Engineer: The target is a transcriptional repressor from a Parvularculaceae bacterium: MSSESKRVLEAAGVQPTRIRLALAEYLFDGVNKHVTVQQAFDILRGKRLQPSLASLYNTLNEFCRAGLIRKVSLDGGAAWFDTNMAPHYHLYHEDEGRLEDIDTDALKITGRPQLPKGATVRTIDVIIRVASR

The starting nanobody, numbered sequentially along the chain, is: QVQLVESGGGLVQPGGSLRLSCAASGFTLSDYQLYWVRQAPGKGPEWLSHMPPSSDDTKYTDSVKGRFTISRDNAKNTLYLQMNSLKPDDTAVYYCVALRLNPGLLLYWGQGTQVTVSS

Backbone model:
């Protein structure tokens, strides 16, 4: 498990430090997940590692730059990091503060905006916010 | 049988250009995170460029930005690196790397192709 995480980080151009290896072992365990900086901190604390929150945020951004995870932006909330690099959309469960992946096939988007000359669509990001009644 | 095979390396003068190819067999390249990595003699590997499955969000290390271009041809299942304005410091073995984190962690490296930039 730790040797696999080391190989992943090296392939993506990330120096495999102790903190980065521990985080990679959690994030890349075969199950897609979403994580905030605070959640990553709590996970590392369970492994007897306590980097500063700033250092941990910088590590997560390094993973984003390396193409290992992506950022998901929500209004008024903490930054989320997502291990699922395939095309997908999200449900945000407001009462729980939880992101859930949904397939792009679960939602049909119609219409084509007029794009500037020479532009192509890079991504379409959809977040559906839900709350209990 | 899974393979990544690089080609297109060789000897080139400073200021010249080369295009490297990386042909994949046994898997669909567009489902993977794709990287170009080089290793100069006596040095550790250097990450150069990354292409995600969506292909339009490409990234480059500062030392090659503006000179190198990563691209993919899905019909040929082939990754490319166009290298322009080559410098002696670009001399290295160049590798393509395919990584899939989900479902299942899979990591493939090519055998490498030598690029030598010298007068």
């Amino acid at each position: 498990m730790s040797s696999e995480s080391k190989r992943v980080l090296e392939a993506a151009g990330v120096q495999p430090t102790r903190i980065r290896l521990a985080l990679a072992e959690y994030l890349f365990d075969g199950v897609n997940k979403h994580v905030t900086v605070q959640q990553a901190f709590d996970i590392l604390r369970g492994k007897r590692l306590q980097p500063s929150l700033a250092s941990l945020y910088n590590t997560l951004n390094e993973f984003c730059r390396a193409g290992l995870i992506r950022k998901v932006s929500l209004d008024g909330g903490a930054a989320w990091f997502d291990t699922n690099m395939a095309p997908h959309y999200h449900l945000y469960h407001e009462d729980e503060g939880r992101l859930e992946d949904i397939d792009t096939d679960a939602l049909k988007i119609t219409g084509r905006p007029q794009l500037p000359k020479g532009a192509t669509v890079r991504t379409i990001d959809v977040i559906i916010r839900v709350a209990s009644r | 049988q899974v393979q990544l095979v690089e080609s297109g390396g060789g000897l080139v003068q400073p200021g010249g250009s080369l295009r490297l190819s990386c042909a994949a067999s046994g898997f669909t390249l567009s489902d993977y995170q794709l990287y170009w990595v080089r290793q100069a003699p006596g040095k550790g590997p250097e990450w150069l460029s990354h292409m995600p499955p969506s292909s339009d969000d490409t990234k480059y290390t500062d030392s090659v930005k503006g000179r190198f271009t990563i691209s993919r041809d899905n019909a040929k299942n082939t990754l490319y690196l166009q290298m322009n304005s080559l410098k002696p410091d670009d001399t290295a073995v160049y590798y393509c790397v395919a990584l899939r984190l989900n479902p299942g962690l899979l990591l493939y490296w090519g055998q490498g192709t030598q690029v030598t930039v010298s007068s």

Analyst: All structures and binding outcomes here are predictions from modeled complexes, not measurements.

Engineer: Briefly, what does the binder mutation Tyr35Ser do to binding?

Analyst: It impairs predicted binding. Tyr35, in CDR1, rests on target Ala12 and hydrogen-bonds to the backbone of target Ala66. Serine is probably too short to do both, and the variant has no reliable docking.

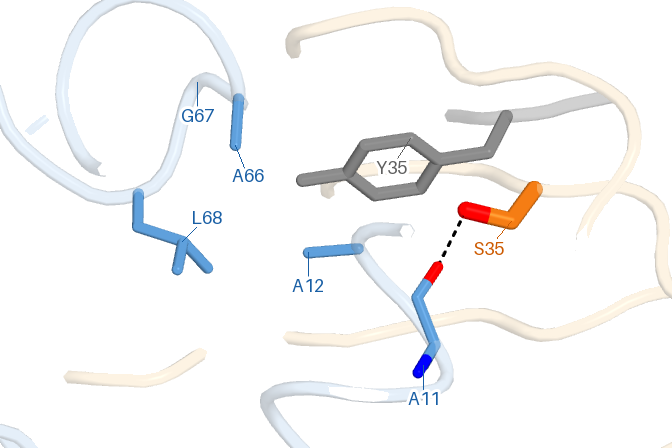
Tyr35Ser near target Ala12 and Ala66, with the old side chain gray, the new one orange and target residues blue. Here and below, any dashes link polar atoms that lie close in one sampled model; some don't hold up in repeat predictions, and the text doesn't count them.

Engineer: Where does Asp56Tyr+Leu99Tyr stand relative to the parent, the best design so far?

Analyst: Behind it in the predictions. Asp56 in CDR2 grazes target Arg122, and Leu99 in CDR3 lies against target Val8. With two bulky tyrosines the binder's placement is uncertain, and neither mutation can be blamed alone.

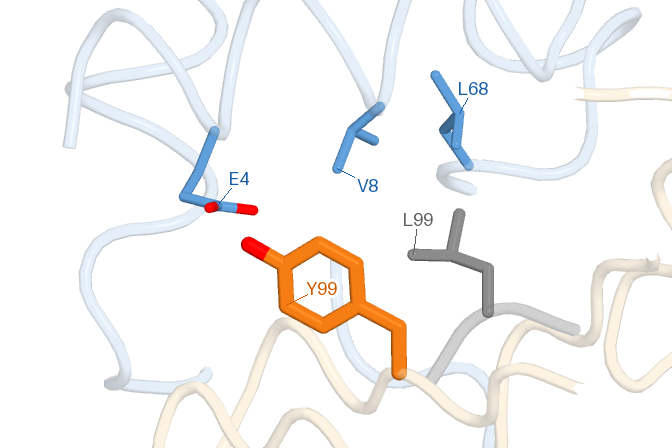
Leu99Tyr with target Glu4, Val8 and Leu68.

Engineer: Does Leu107Ile sacrifice binding strength?

Analyst: No, predicted strength improves greatly, and this becomes the parent. This CDR3 residue keeps its contact with target Arg7 and adds Ala11. The binder's framework Trp47 now meets that alanine and hydrogen-bonds to its backbone, while Pro53 reaches target Met85. Binder Leu99 and Trp109 lose their packing against Val8 and Ala11, respectively. Isoleucine's earlier branch may seat the binder better on this helix.

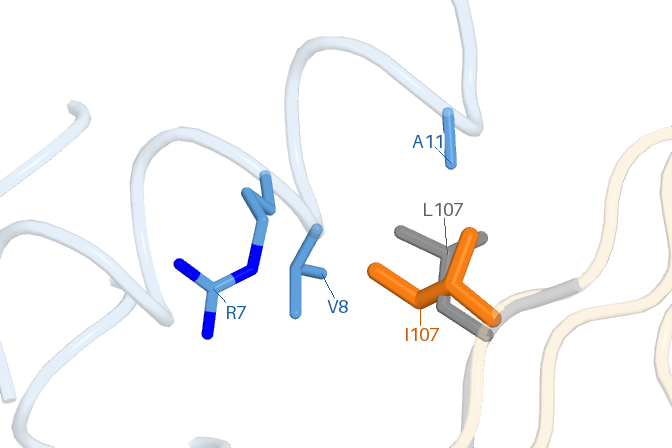
Leu107Ile with target Arg7, Val8 and Ala11.

Engineer: Is Tyr35Leu expected to enhance or reduce affinity?

Analyst: It is expected to reduce it sharply. Leucine is hydrophobic but cannot replace tyrosine's hydrogen bond to target Ala66, which may be why no convincing complex emerges.

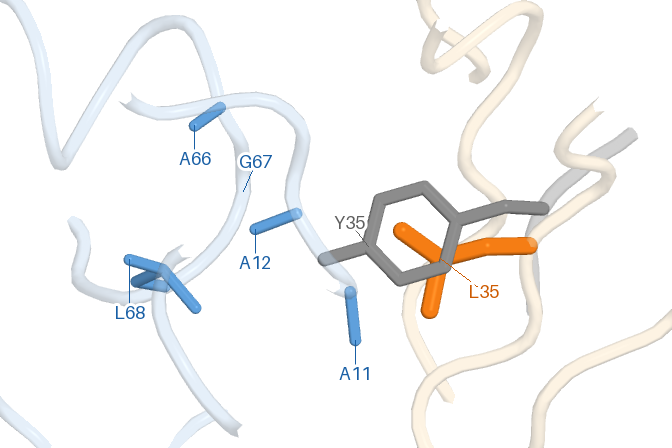
Tyr35Leu with target Ala12, Ala66 and Leu68.

Engineer: Following Leu101Ser, how does the binder compare with the parent?

Analyst: It is predicted to bind comparably, so the parent stays. Leu101 in CDR3 touches target Val8, Phe28 and Leu68; serine keeps the first two. Binder Asn102 gains hydrogen bonds to target Asn32 and the Gly30 backbone, and Leu105 meets target Arg7, perhaps offsetting the loss.

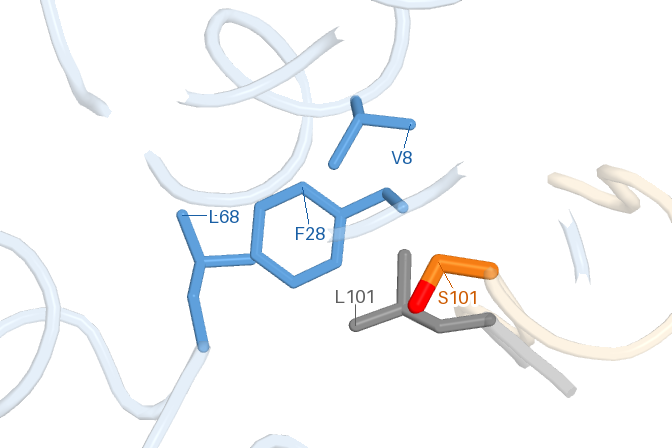
Leu101Ser with target Val8, Phe28 and Leu68.

Engineer: Briefly, Asn102Gln and binding?

Analyst: It improves predicted binding and is carried forward. In CDR3, asparagine lies against target loop residues Gly30 and Asn32, whereas glutamine keeps only Gly30. Its amide can reach farther, but these contacts don't explain the gain.

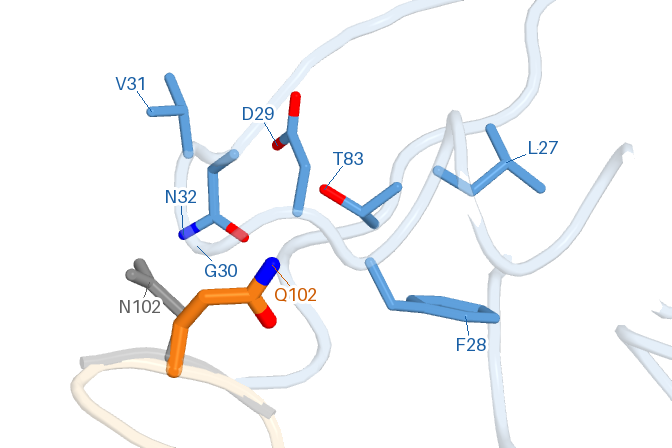
Asn102Gln with the target stretch from Leu27 to Asn32, and Thr83.

Engineer: Where does Tyr35Arg+Asp57Arg stand against the parent?

Analyst: Far behind in predicted binding, with no dependable pose. It removes the tyrosine that engages target Ala12 and Ala66, plus a CDR2 aspartate that forms a salt bridge with target Arg122 and touches Thr123. Charge repulsion from Arg122 is plausible, but the two mutations' effects cannot be separated.

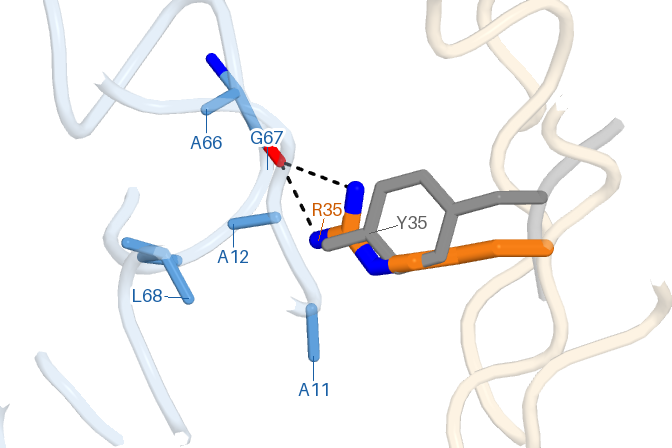
Tyr35Arg with target Ala12, Ala66 and Gly67.

Engineer: Does Leu99Phe sacrifice binding strength?

Analyst: Yes, computed strength falls. Leu99 only brushes target Ala11 and Leu68, while phenylalanine presses against both and Val8, and binder Leu105 picks up target Arg7. The added contacts don't account for the decline, though the ring may crowd this spot.

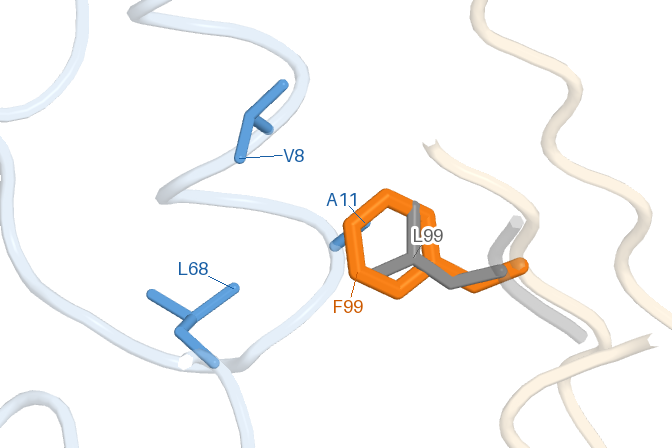
Leu99Phe with target Val8, Ala11 and Leu68.

Engineer: Is Leu99Trp+Gln102Asn expected to enhance or reduce affinity?

Analyst: A large reduction is expected. It puts a still bigger ring near target Ala11 and Leu68 and undoes the favorable glutamine beside target Gly30. Both may contribute, but the modeled complex is too uncertain to show how.

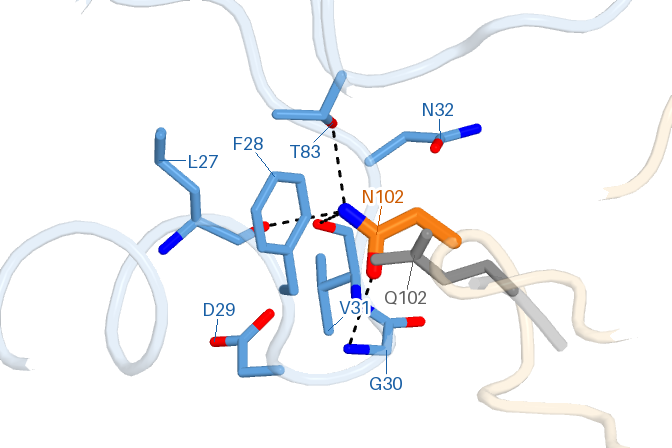
Gln102Asn with target Phe28, Gly30, Asn32 and Thr83.

Engineer: Following Leu101Ala, how does the binder compare?

Analyst: It is predicted to bind better and becomes the parent. Alanine keeps target Val8 and Phe28 while giving up Leu68. Binder Gln102 gains contact with Phe28 and a hydrogen bond to the target's Asp29 backbone, and Pro53 meets target Ala86. A small residue may let CDR3 settle closer, with alanine suiting this hydrophobic patch better than polar serine.

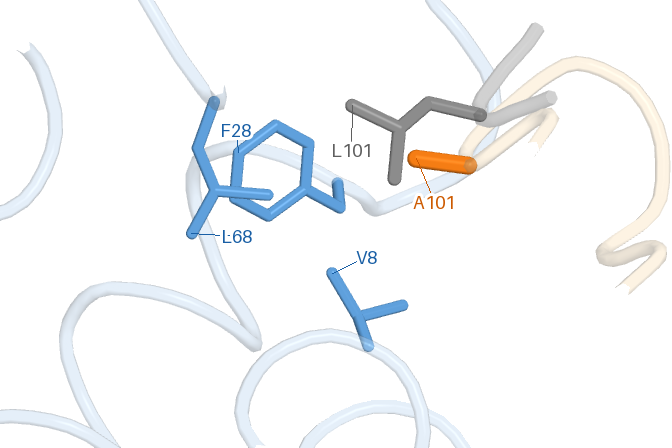
Leu101Ala with target Val8, Phe28 and Leu68.

Engineer: In short, what does Ser55Arg do?

Analyst: It impairs modeled binding. Ser55 in CDR2 skims target Pro87 and Arg122, whereas arginine finds no lasting partner. Binder Ser54 loses Pro87, although Lys59 gains target Arg65. A long, positive side chain may be unwelcome so near Arg122.

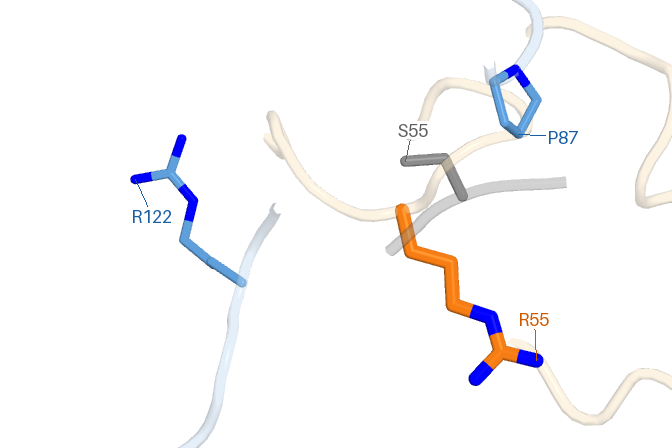
Ser55Arg with target Pro87 and Arg122.

Engineer: Where does Pro52Gly+Lys59Gly stand relative to the parent?

Analyst: Ahead in the predictions, so both CDR2 mutations are kept. Pro52 lightly touches target Met85, as Lys59 does target Cys64 and Arg65; neither glycine holds a contact. Binder Ser54 trades target Pro87 for a hydrogen bond to Arg70, and binder Asp56 gains a salt bridge to that arginine and contact with target Thr123. Added flexibility may let the loop reach the Arg70 strand, though neither mutation can be credited alone.

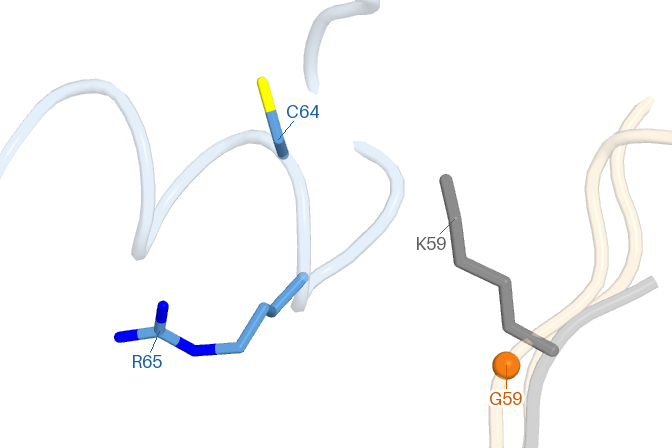
Lys59Gly with target Cys64 and Arg65.

Engineer: Does Leu105Val sacrifice binding strength?

Analyst: No, predicted strength is preserved, and the parent stays. Leu105 in CDR3 spans target Glu4, Arg7 and Val8, and the shorter valine misses Arg7. In possible compensation, binder Leu99 meets Val8 and Ser54 hydrogen-bonds to the target's Met85 backbone.

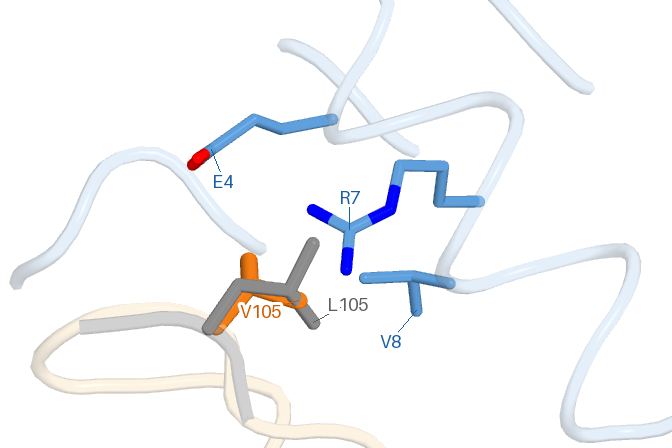
Leu105Val with target Glu4, Arg7 and Val8.

Engineer: Is Gln102His+Pro103Gly expected to enhance or reduce affinity?

Analyst: It is expected to reduce it greatly. In this parent, Gln102 hydrogen-bonds to the target's Leu27, Asp29 and Gly30 backbones and to Asn32 and Thr83. Histidine makes only glancing contacts. Where Pro103 grazes Gly30, glycine's backbone bonds to target Gly30, Val31 and Asn32, but the whole binder shifts. It gains contacts at target Glu10 and Ala11, while Gln33 loses target Met85, His50 loses target Gly67, and Trp47 loses its hydrogen bond. The missing amide and a looser CDR3 could both matter.

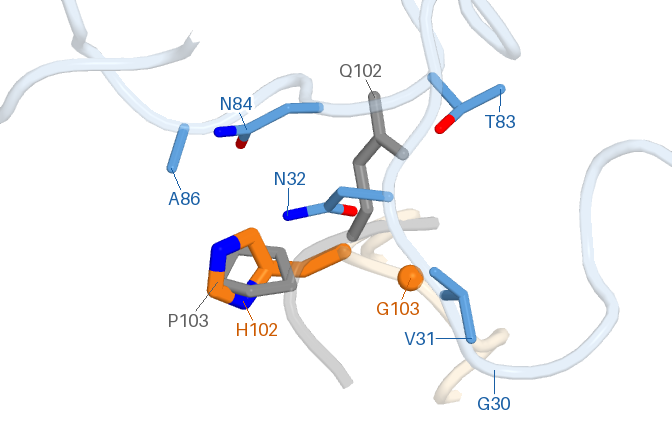
Gln102His+Pro103Gly near target Gly30, Val31, Asn32 and Thr83, with the old binder laid onto the new pose.

Engineer: Following Tyr35Ser on the current parent, how does binding compare?

Analyst: It is predicted to be far worse, again without a trustworthy pose. The improvements elsewhere apparently cannot replace tyrosine's hold on target Ala12 and Ala66.

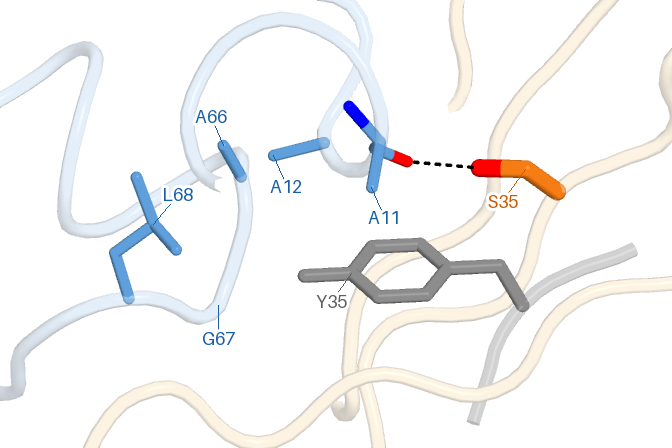
Tyr35Ser with target Ala11, Ala12 and Ala66.

Engineer: Which design is best overall?

Analyst: Pro52Gly+Lys59Gly+Leu101Ala+Asn102Gln+Leu107Ile, which has a confidently modeled interface and is predicted to bind far better than the start: QVQLVESGGGLVQPGGSLRLSCAASGFTLSDYQLYWVRQAPGKGPEWLSHMGPSSDDTGYTDSVKGRFTISRDNAKNTLYLQMNSLKPDDTAVYYCVALRAQPGLLIYWGQGTQVTVSS

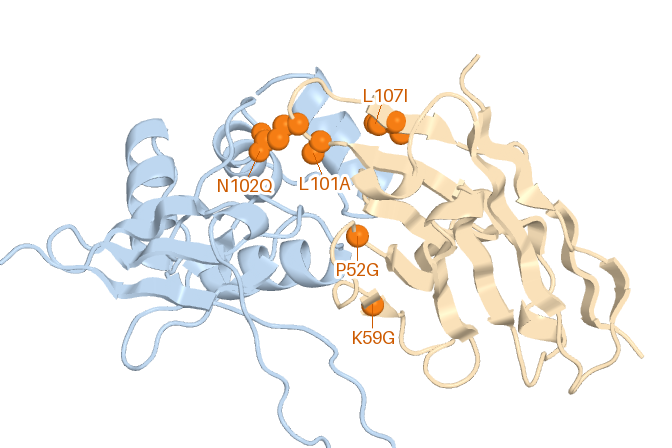
The whole final complex, with the target pale blue, the binder pale orange and side chains that differ from the start as orange spheres.

Engineer: What does this target want from a binder?

Analyst: The predictions favor tyrosine at binder position 35, bridging target Ala12 and the Ala66 backbone, and glutamine at 102, bonding into the target loop around Gly30. Along the target helix from Glu4 to Ala12, they favor a hydrophobic face: Trp47, isoleucine at 107, leucine at 99, leucine or valine at 105, and a small alanine at 101. In CDR2, they favor glycines at 52 and 59 together, with Ser54 and acidic Asp56 engaging target Arg70.

They disfavor serine or leucine at 35, phenylalanine at 99 and arginine at 55. Other aromatics at 99, tyrosine at 56, arginines at 35 and 57, and Gln102His+Pro103Gly also look best avoided, though that evidence comes only from paired mutations.